The target is a lipocalin family protein, or possibly one domain of it, from an uncultured Rikenella species. The site lies mostly on beta strands, where acidic side chains mix with aromatic and other hydrophobic ones.

Target sequence: MTWEVYKTYYADEEGSEWDDEYGVAAGCQSFLIITANGTGAMEDIDEGNKHTTSFTYEIESGYVTITDSYGDTERWTVKSLTDKGLVLESICGNETLAIYYKRIK

Starting nanobody sequence: QVKLEESGGGLVQAGRSLRLSCAASEHTHSILSLGWFRQAPGKERESVAVIRTRSGRTSYADSVKGRFTISRDNAKKTLYLQMNSLKPEDTAVYYCAALYLFKTRYSSWGQGTQVTVSS

Structure prediction before any mutation:
Amino acid sequence: MTWEVYKTYYADEEGSEWDDEYGVAAGCQSFLIITANGTGAMEDIDEGNKHTTSFTYEIESGYVTITDSYGDTERWTVKSLTDKGLVLESICGNETLAIYYKRIK
Amino acid sequence: QVKLEESGGGLVQAGRSLRLSCAASEHTHSILSLGWFRQAPGKERESVAVIRTRSGRTSYADSVKGRFTISRDNAKKTLYLQMNSLKPEDTAVYYCAALYLFKTRYSSWGQGTQVTVSS
């Protein structure tokens, strides 16, 4: 499965909210590539530069834990998962971060 | 991996200004935001100011609103913190760090630069 970021969301400790658009029109693309065997990759294209990062993942009830190639782990709440959309959210302290994906494959 | 280096700290009298710089080794496409953080002795590190790399939107801690300004120069790969009307409670080691897309915590922490504000 391949997902493309169309929006990121950020809320600070004061409850102020904003988002940033992603995609070809925004000049910044990021893709999340998920394989059923617990592996994946993130591919970023920004200002003509391309970077790919591999990871492994584990799914628990309502969460996904991502482990990068350096062994660093990140836990995300699966806020929403449908056939067409994925929303990952993390709360660190009093900040909220969210990544909004659309399915493209 | 980005390497960040802070500079511009020093000893300054209360009410004066100081400008911190954070040099980046490269621009990476996965950086979501850049930020200035500080840690006073015996306290936890706290967020001071953050700038979103795509939109340029900024956010500040209440204690520094109206006095500090975060900015960035992409051509020079440099993040700045303009600190005006400095107070003794601003005394701390100041760090810059990056939040990467698909990460939940700031990382790529620099070594820090000491700011000391005398009364």

Every structure and binding outcome here comes from a prediction model, and none has been measured. Numbering runs sequentially along each chain, not by an antibody scheme. Changed residues always belong to the nanobody, and their contact partners to the target. Each mutant is built from and compared with the working design, initially the starting nanobody.

What happens when Arg105 goes to Leu and Tyr106 to Phe? These CDR3 residues only graze the target, the first at Glu74 and Cys92, the second at Glu95.

Result: Predicted binding is weaker. The model finds no reliable pose, and such faint original contacts do not explain why.

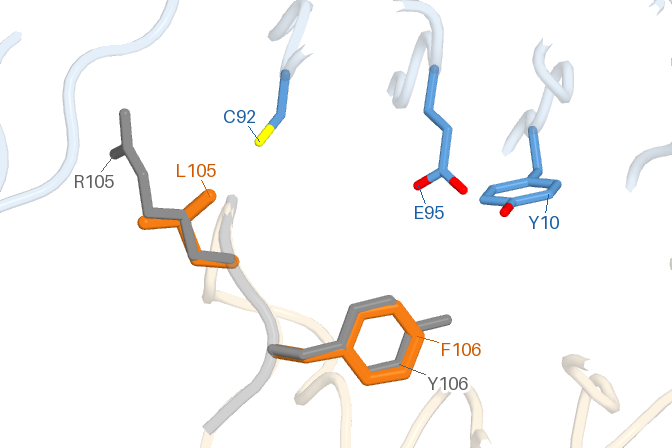
Arg105 to Leu and Tyr106 to Phe, overlaid on the earlier pose near target Tyr10, Cys92 and Glu95, with old side chains gray, new ones orange and target residues blue. These views use one predicted model apiece and draw its polar contacts as dashes; the text follows the consensus of the predictions, so the two can differ.

How do Arg54 to Ser and Leu99 to Tyr fare? Arg54 in CDR2 lies against Asp20 and Cys28, while Leu99 in CDR3 has no consistent partner.

Result: The calculation disfavors the pair and cannot place the nanobody confidently. Lost arginine packing or added tyrosine bulk could be responsible.

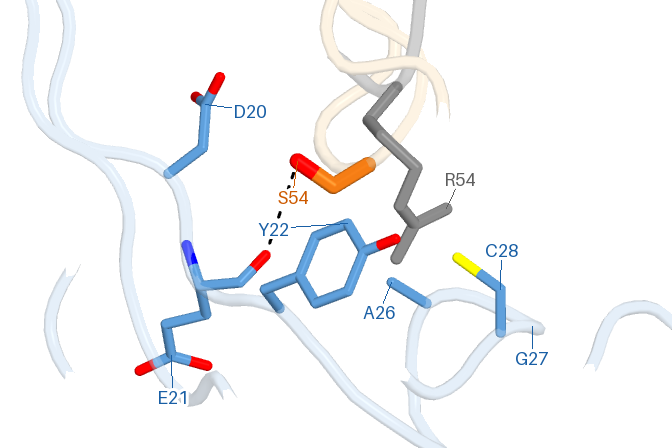
Arg54 to Ser beside target Asp20, Tyr22 and Cys28.

What about Arg54 to Leu with Thr104 to Lys? Arg54 touches Asp20 and Cys28. Thr104 in CDR3 hydrogen-bonds to Glu74, partly through its backbone, and rests on Trp76 and Ser90.

Result: The modelled interaction gets weaker, with no dependable pose. Leucine removes a positive charge from an acidic area, and lysine may fit poorly in threonine's place.

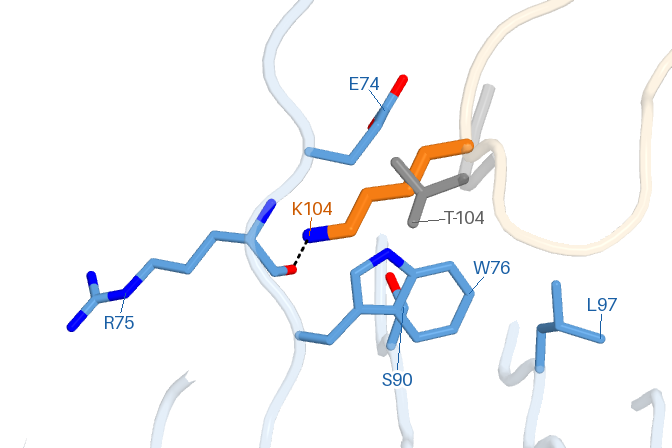
Thr104 to Lys near target Glu74, Trp76 and Ser90.

Does Val50 to Leu matter? This CDR2 valine makes no lasting contact.

Result: The mutant is predicted to bind more tightly and becomes the working design. Leu50 just reaches Tyr10 and Glu95, and the pose shifts. The nanobody's Arg52 and Arg54 gain salt bridges to Glu17 and Asp19, while its Arg52 and Arg57 leave Trp18 and its Ser55 loses a hydrogen bond to Asp20. The benefit may come from this resettling more than from leucine's own contacts.

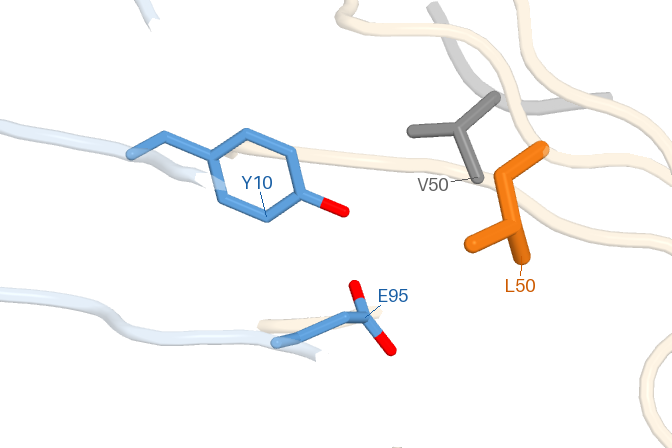
Val50 to Leu near target Tyr10 and Glu95.

What follows from Arg52 to Ser and Phe102 to Leu? Arg52 in CDR2 lies on Tyr10 and pairs with Glu17, and Phe102 in CDR3 touches Met42.

Result: Predicted binding is stronger, and both changes carry forward. The pose shifts again. Ser52 hydrogen-bonds to Asp20, and Leu102 reaches Ile66 as well as Met42. The nanobody's Leu50 settles onto Tyr10, and its Ser55 regains Asp20. Smaller side chains may allow a closer fit, though neither change can be credited alone.

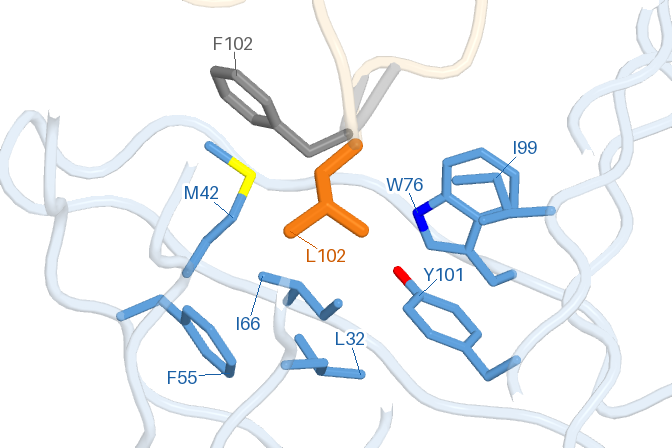
Phe102 to Leu among target Met42, Phe55 and Ile66.

How does the model respond to Ser59 to Leu, Leu99 to Trp and Thr104 to Tyr? Ser59 in CDR2 hydrogen-bonds to the Glu17 backbone, Leu99 now touches Trp18 and Leu97, and Thr104 holds Glu74.

Result: The modelled interaction gets much weaker, and no convincing pose emerges. All three side chains grow, so crowding is plausible.

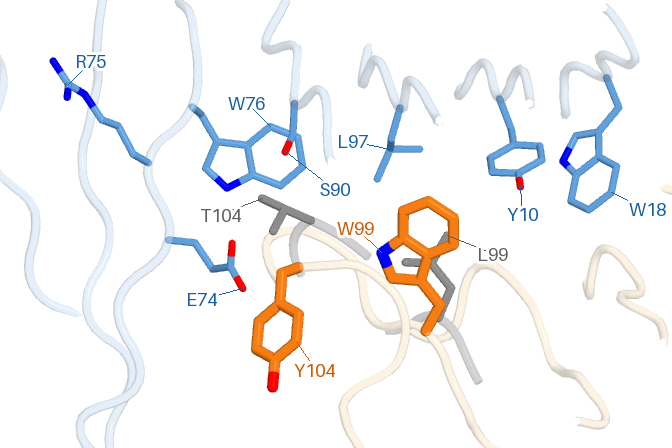
Thr104 to Tyr and Leu99 to Trp near target Trp18, Glu74, Trp76 and Leu97.

What do Leu101 to Val and Tyr106 to Phe do together? Leu101 in CDR3 contacts Met42 and Ile99. Tyr106 now lies on Tyr10 and hydrogen-bonds to Trp18.

Result: This mutant is predicted to bind more weakly. Val101 keeps Met42 but loses Ile99, and Phe106 keeps Tyr10 but loses the hydrogen bond. Either loss could matter.

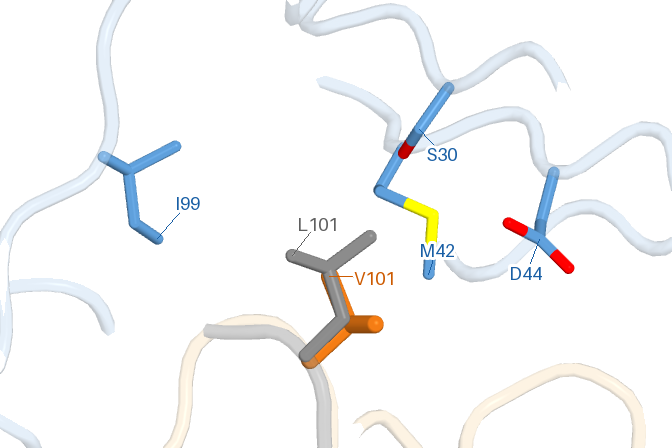
Leu101 to Val near target Met42 and Ile99.

What is the effect of Leu32 to Met and Lys103 to Ser? Leu32 in CDR1 touches Trp18, and Lys103 in CDR3 forms salt bridges with Asp68 and Glu74.

Result: Predicted binding is far weaker. Met32 touches Thr8 instead, and Ser103 offers only a hydrogen bond to Glu74. Losing the positive charge between these acids is a likely cause, though the methionine may contribute.

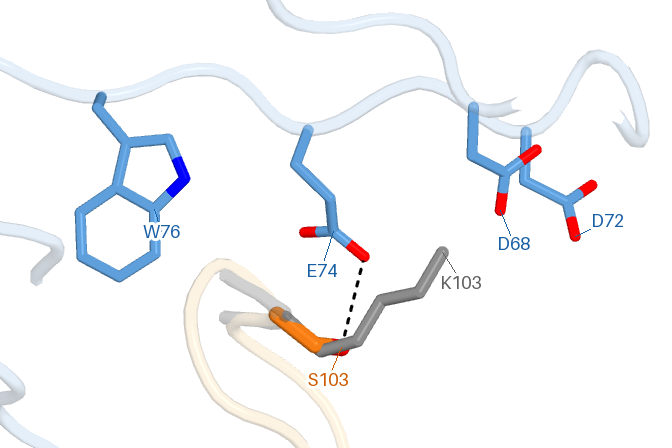
Lys103 to Ser beside target Asp68 and Glu74.

How do His29 to Phe and Ser52 to Arg compare with the working design? His29 in CDR1 rests on His51, and Ser52 hydrogen-bonds to Asp20.

Result: They are disfavored by the calculation. Phe29 adds contact with Asp44, and Arg52 touches Tyr10 and Trp18 and forms a salt bridge with Asp20. However, the nanobody's Leu50 leaves Tyr10 and its Leu99 leaves Leu97. The new contacts may come at the expense of neighbouring packing.

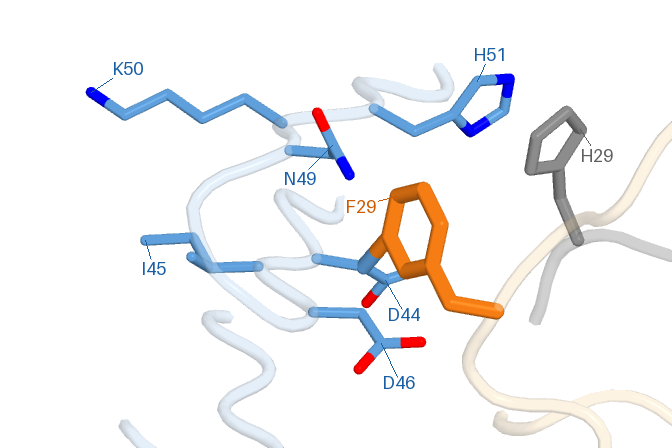
His29 to Phe near target Asp44 and His51.

What does Tyr106 to Phe do alone? The tyrosine sits on Tyr10 and hydrogen-bonds to Trp18.

Result: Predicted binding is essentially unchanged, and the working design keeps tyrosine. Phe106 still sits on Tyr10, so the hydroxyl seems dispensable. This points to Val101 as the main liability in the earlier pairing.

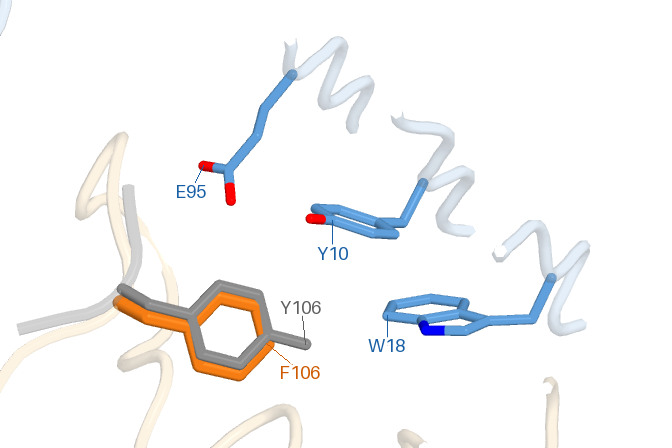
Tyr106 to Phe near target Tyr10 and Trp18.

What comes of Ser52 to Asp, Arg54 to His and Leu101 to Pro? Ser52 bonds to Asp20. Arg54 now lies on Tyr22 and Cys28 and pairs with Asp44, while Leu101 touches Met42 and Ile99.

Result: The mutant is predicted to bind much more weakly. In a shifted pose, Asp52 sits against the like charge of Asp20. His54 hydrogen-bonds to Tyr22 but lacks the salt bridge, and Pro101 loses Ile99. Repulsion and lost contacts probably add up.

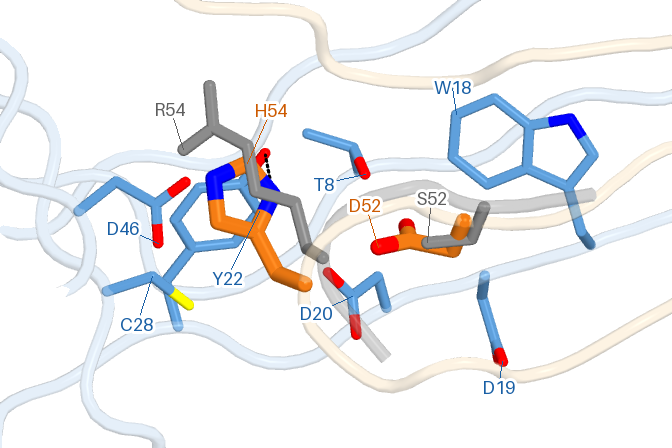
Arg54 to His and Ser52 to Asp near target Asp20, Tyr22 and Cys28.

What about Leu50 to Ser, Leu101 to Ile and Thr104 to Phe? Leu50 covers Tyr10, Ser16 and Trp18, Leu101 meets Met42 and Ile99, and Thr104 bonds to Glu74.

Result: The calculation strongly disfavors this set. Ser50 only brushes Trp18, while Ile101 keeps its partners and adds Tyr22. Phe104 lies along the stretch from Ser90 to Leu97, without the Glu74 hydrogen bonds. The losses at nanobody positions 50 and 104 are the likelier causes.

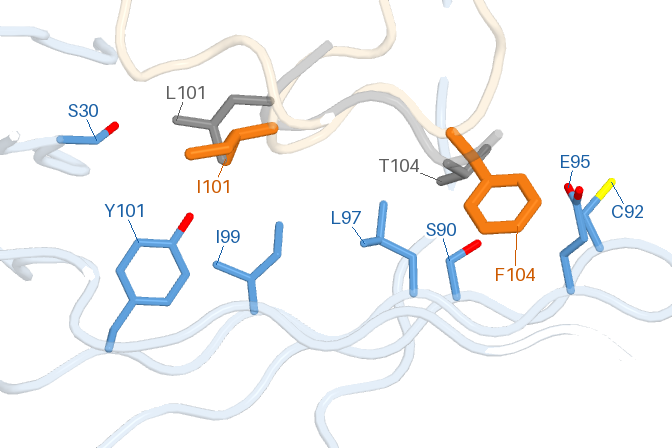
Thr104 to Phe and Leu101 to Ile near target Ser90, Cys92, Leu97 and Ile99.

How do Arg54 to Ser, Ser59 to Phe and Leu101 to Gly fare? Arg54 pairs with Asp44, Ser59 bonds to the Glu17 backbone, and Leu101 contacts Met42 and Ile99.

Result: The modelled interaction gets far weaker. Ser54 stays by Tyr22 and Cys28 without the salt bridge, Phe59 trades its hydrogen bond for contact with Gly15 and Ser16, and Gly101 scarcely reaches Met42. Each gives something up, so the blame cannot be divided.

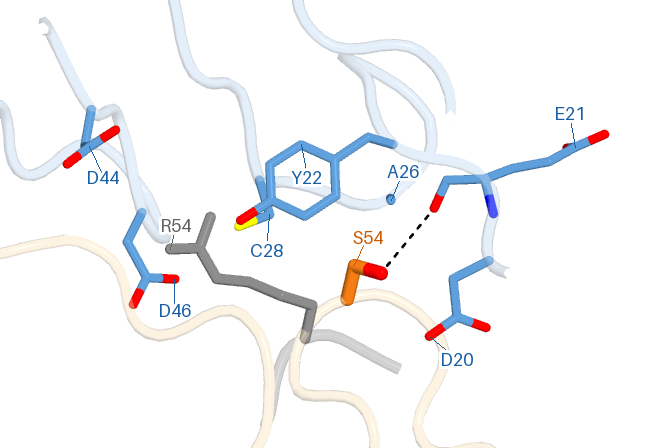
Arg54 to Ser near target Tyr22, Cys28 and Asp44.

What does Tyr106 to Leu do alone? The tyrosine's partners are Tyr10 and Trp18.

Result: Predicted binding is much weaker. Leu106 holds no stable contact. Since phenylalanine is tolerated here, an aromatic ring against target Tyr10 appears to matter, and hydrophobicity alone is not enough.

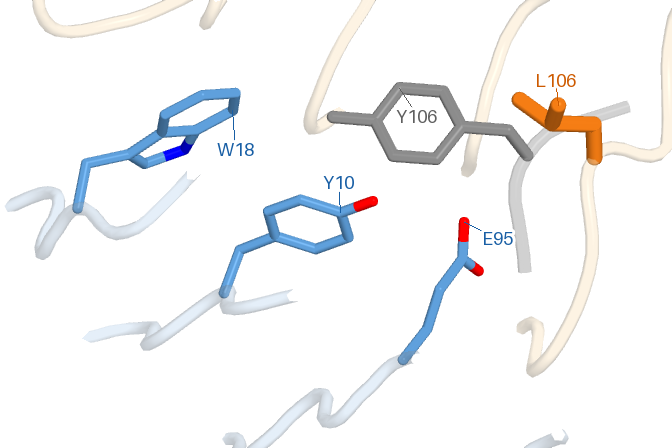
Tyr106 to Leu near target Tyr10 and Trp18.

What if Ser30 to Arg accompanies Tyr106 to Leu? Ser30 in CDR1 hydrogen-bonds to Asp44, and Tyr106 contacts Tyr10 and Trp18.

Result: The pair is heavily disfavored by the calculation, and its pose is uncertain. Leu106 could account for the drop, so little can be said about Arg30.

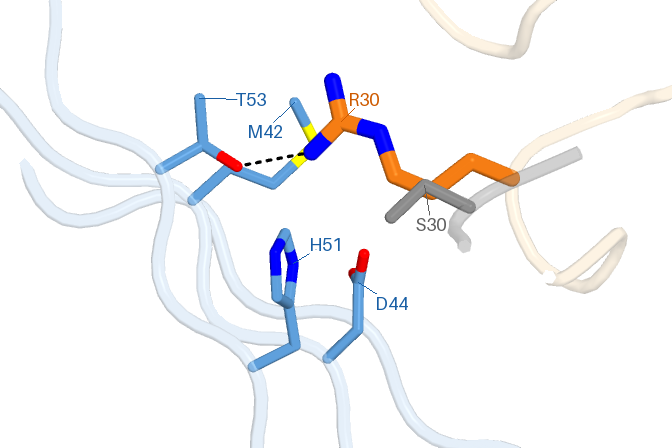
Ser30 to Arg near target Asp44 and His51.

What happens with Ser30 to Gly, Leu102 to Val and Thr104 to Tyr? Ser30 bonds to Asp44, Leu102 touches Met42 and Ile66, and Thr104 bonds to Glu74 beside Trp76.

Result: This mutant is predicted to bind far more weakly and has no trustworthy pose. Glycine lacks the hydroxyl, valine has less reach, and tyrosine may be too large, but these effects cannot be separated.

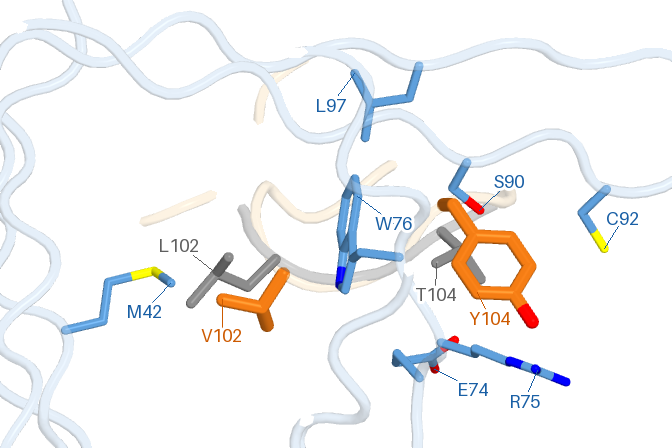
Thr104 to Tyr and Leu102 to Val near target Met42, Glu74 and Trp76.

What follows from Ser33 to Ala, Arg57 to Ile and Tyr106 to Phe? Ser33 in CDR1 touches Trp18. Arg57 in CDR2 holds Asp19 by a salt bridge and a hydrogen bond to its backbone, and Tyr106 contacts Tyr10 and Trp18.

Result: Predicted binding is much stronger, and all three changes are kept. Ala33 stays on Trp18, Ile57 lies against Trp18 and Asp20, and Phe106 remains on Tyr10. Since Phe106 alone makes little difference, the gain plausibly comes from more nonpolar surroundings for target Trp18, supplied by Ala33, Ile57 or both.

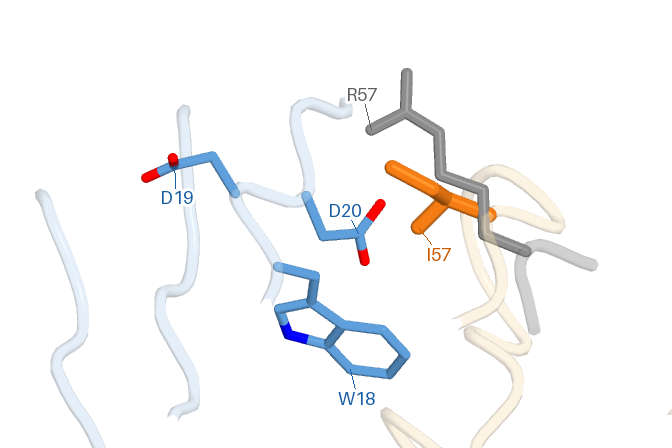
Arg57 to Ile near target Trp18, Asp19 and Asp20.

This mutant is the best design overall, with a confidently modelled interface and far stronger predicted binding than the start. It carries Ser33 to Ala, Val50 to Leu, Arg52 to Ser, Arg57 to Ile, Phe102 to Leu and Tyr106 to Phe.

Final nanobody sequence: QVKLEESGGGLVQAGRSLRLSCAASEHTHSILALGWFRQAPGKERESVALISTRSGITSYADSVKGRFTISRDNAKKTLYLQMNSLKPEDTAVYYCAALYLLKTRFSSWGQGTQVTVSS

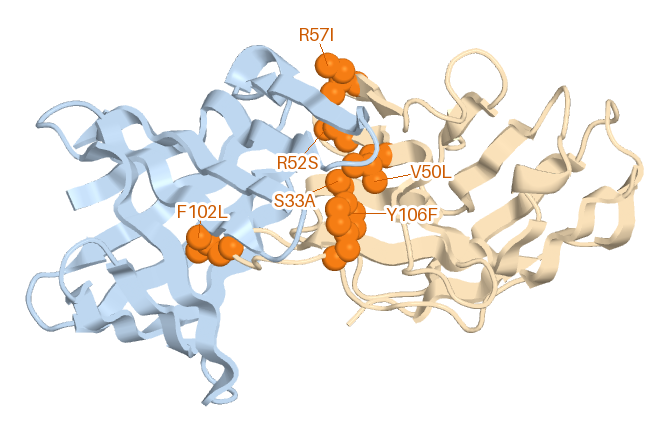
The whole final complex, with the target pale blue, the nanobody pale orange and side chains that differ from the start as orange spheres.

The predictions favor nonpolar cover for target Tyr10 and Trp18, provided by the nanobody's Ala33, Leu50, Ile57 and an aromatic ring at 106. They also favor leucines at nanobody positions 101 and 102 against target Met42 and its hydrophobic neighbours. The target's acids are matched selectively, with nanobody Ser52 and Ser55 bonding to Asp20, Arg54 pairing with Asp44, Lys103 bridging Asp68 and Glu74, and the compact Thr104 bonding to Glu74.

The clearest change to avoid is replacing the ring at nanobody position 106 with leucine. On the less certain evidence of combined changes, the predictions also disfavor an acid at 52, shorter side chains at 50 or 101, loss of the positive charge at 54 or 103, and bulk at 59, 99 or 104. Even on this acidic surface, the favored design gives up arginines at 52 and 57 for smaller, uncharged side chains.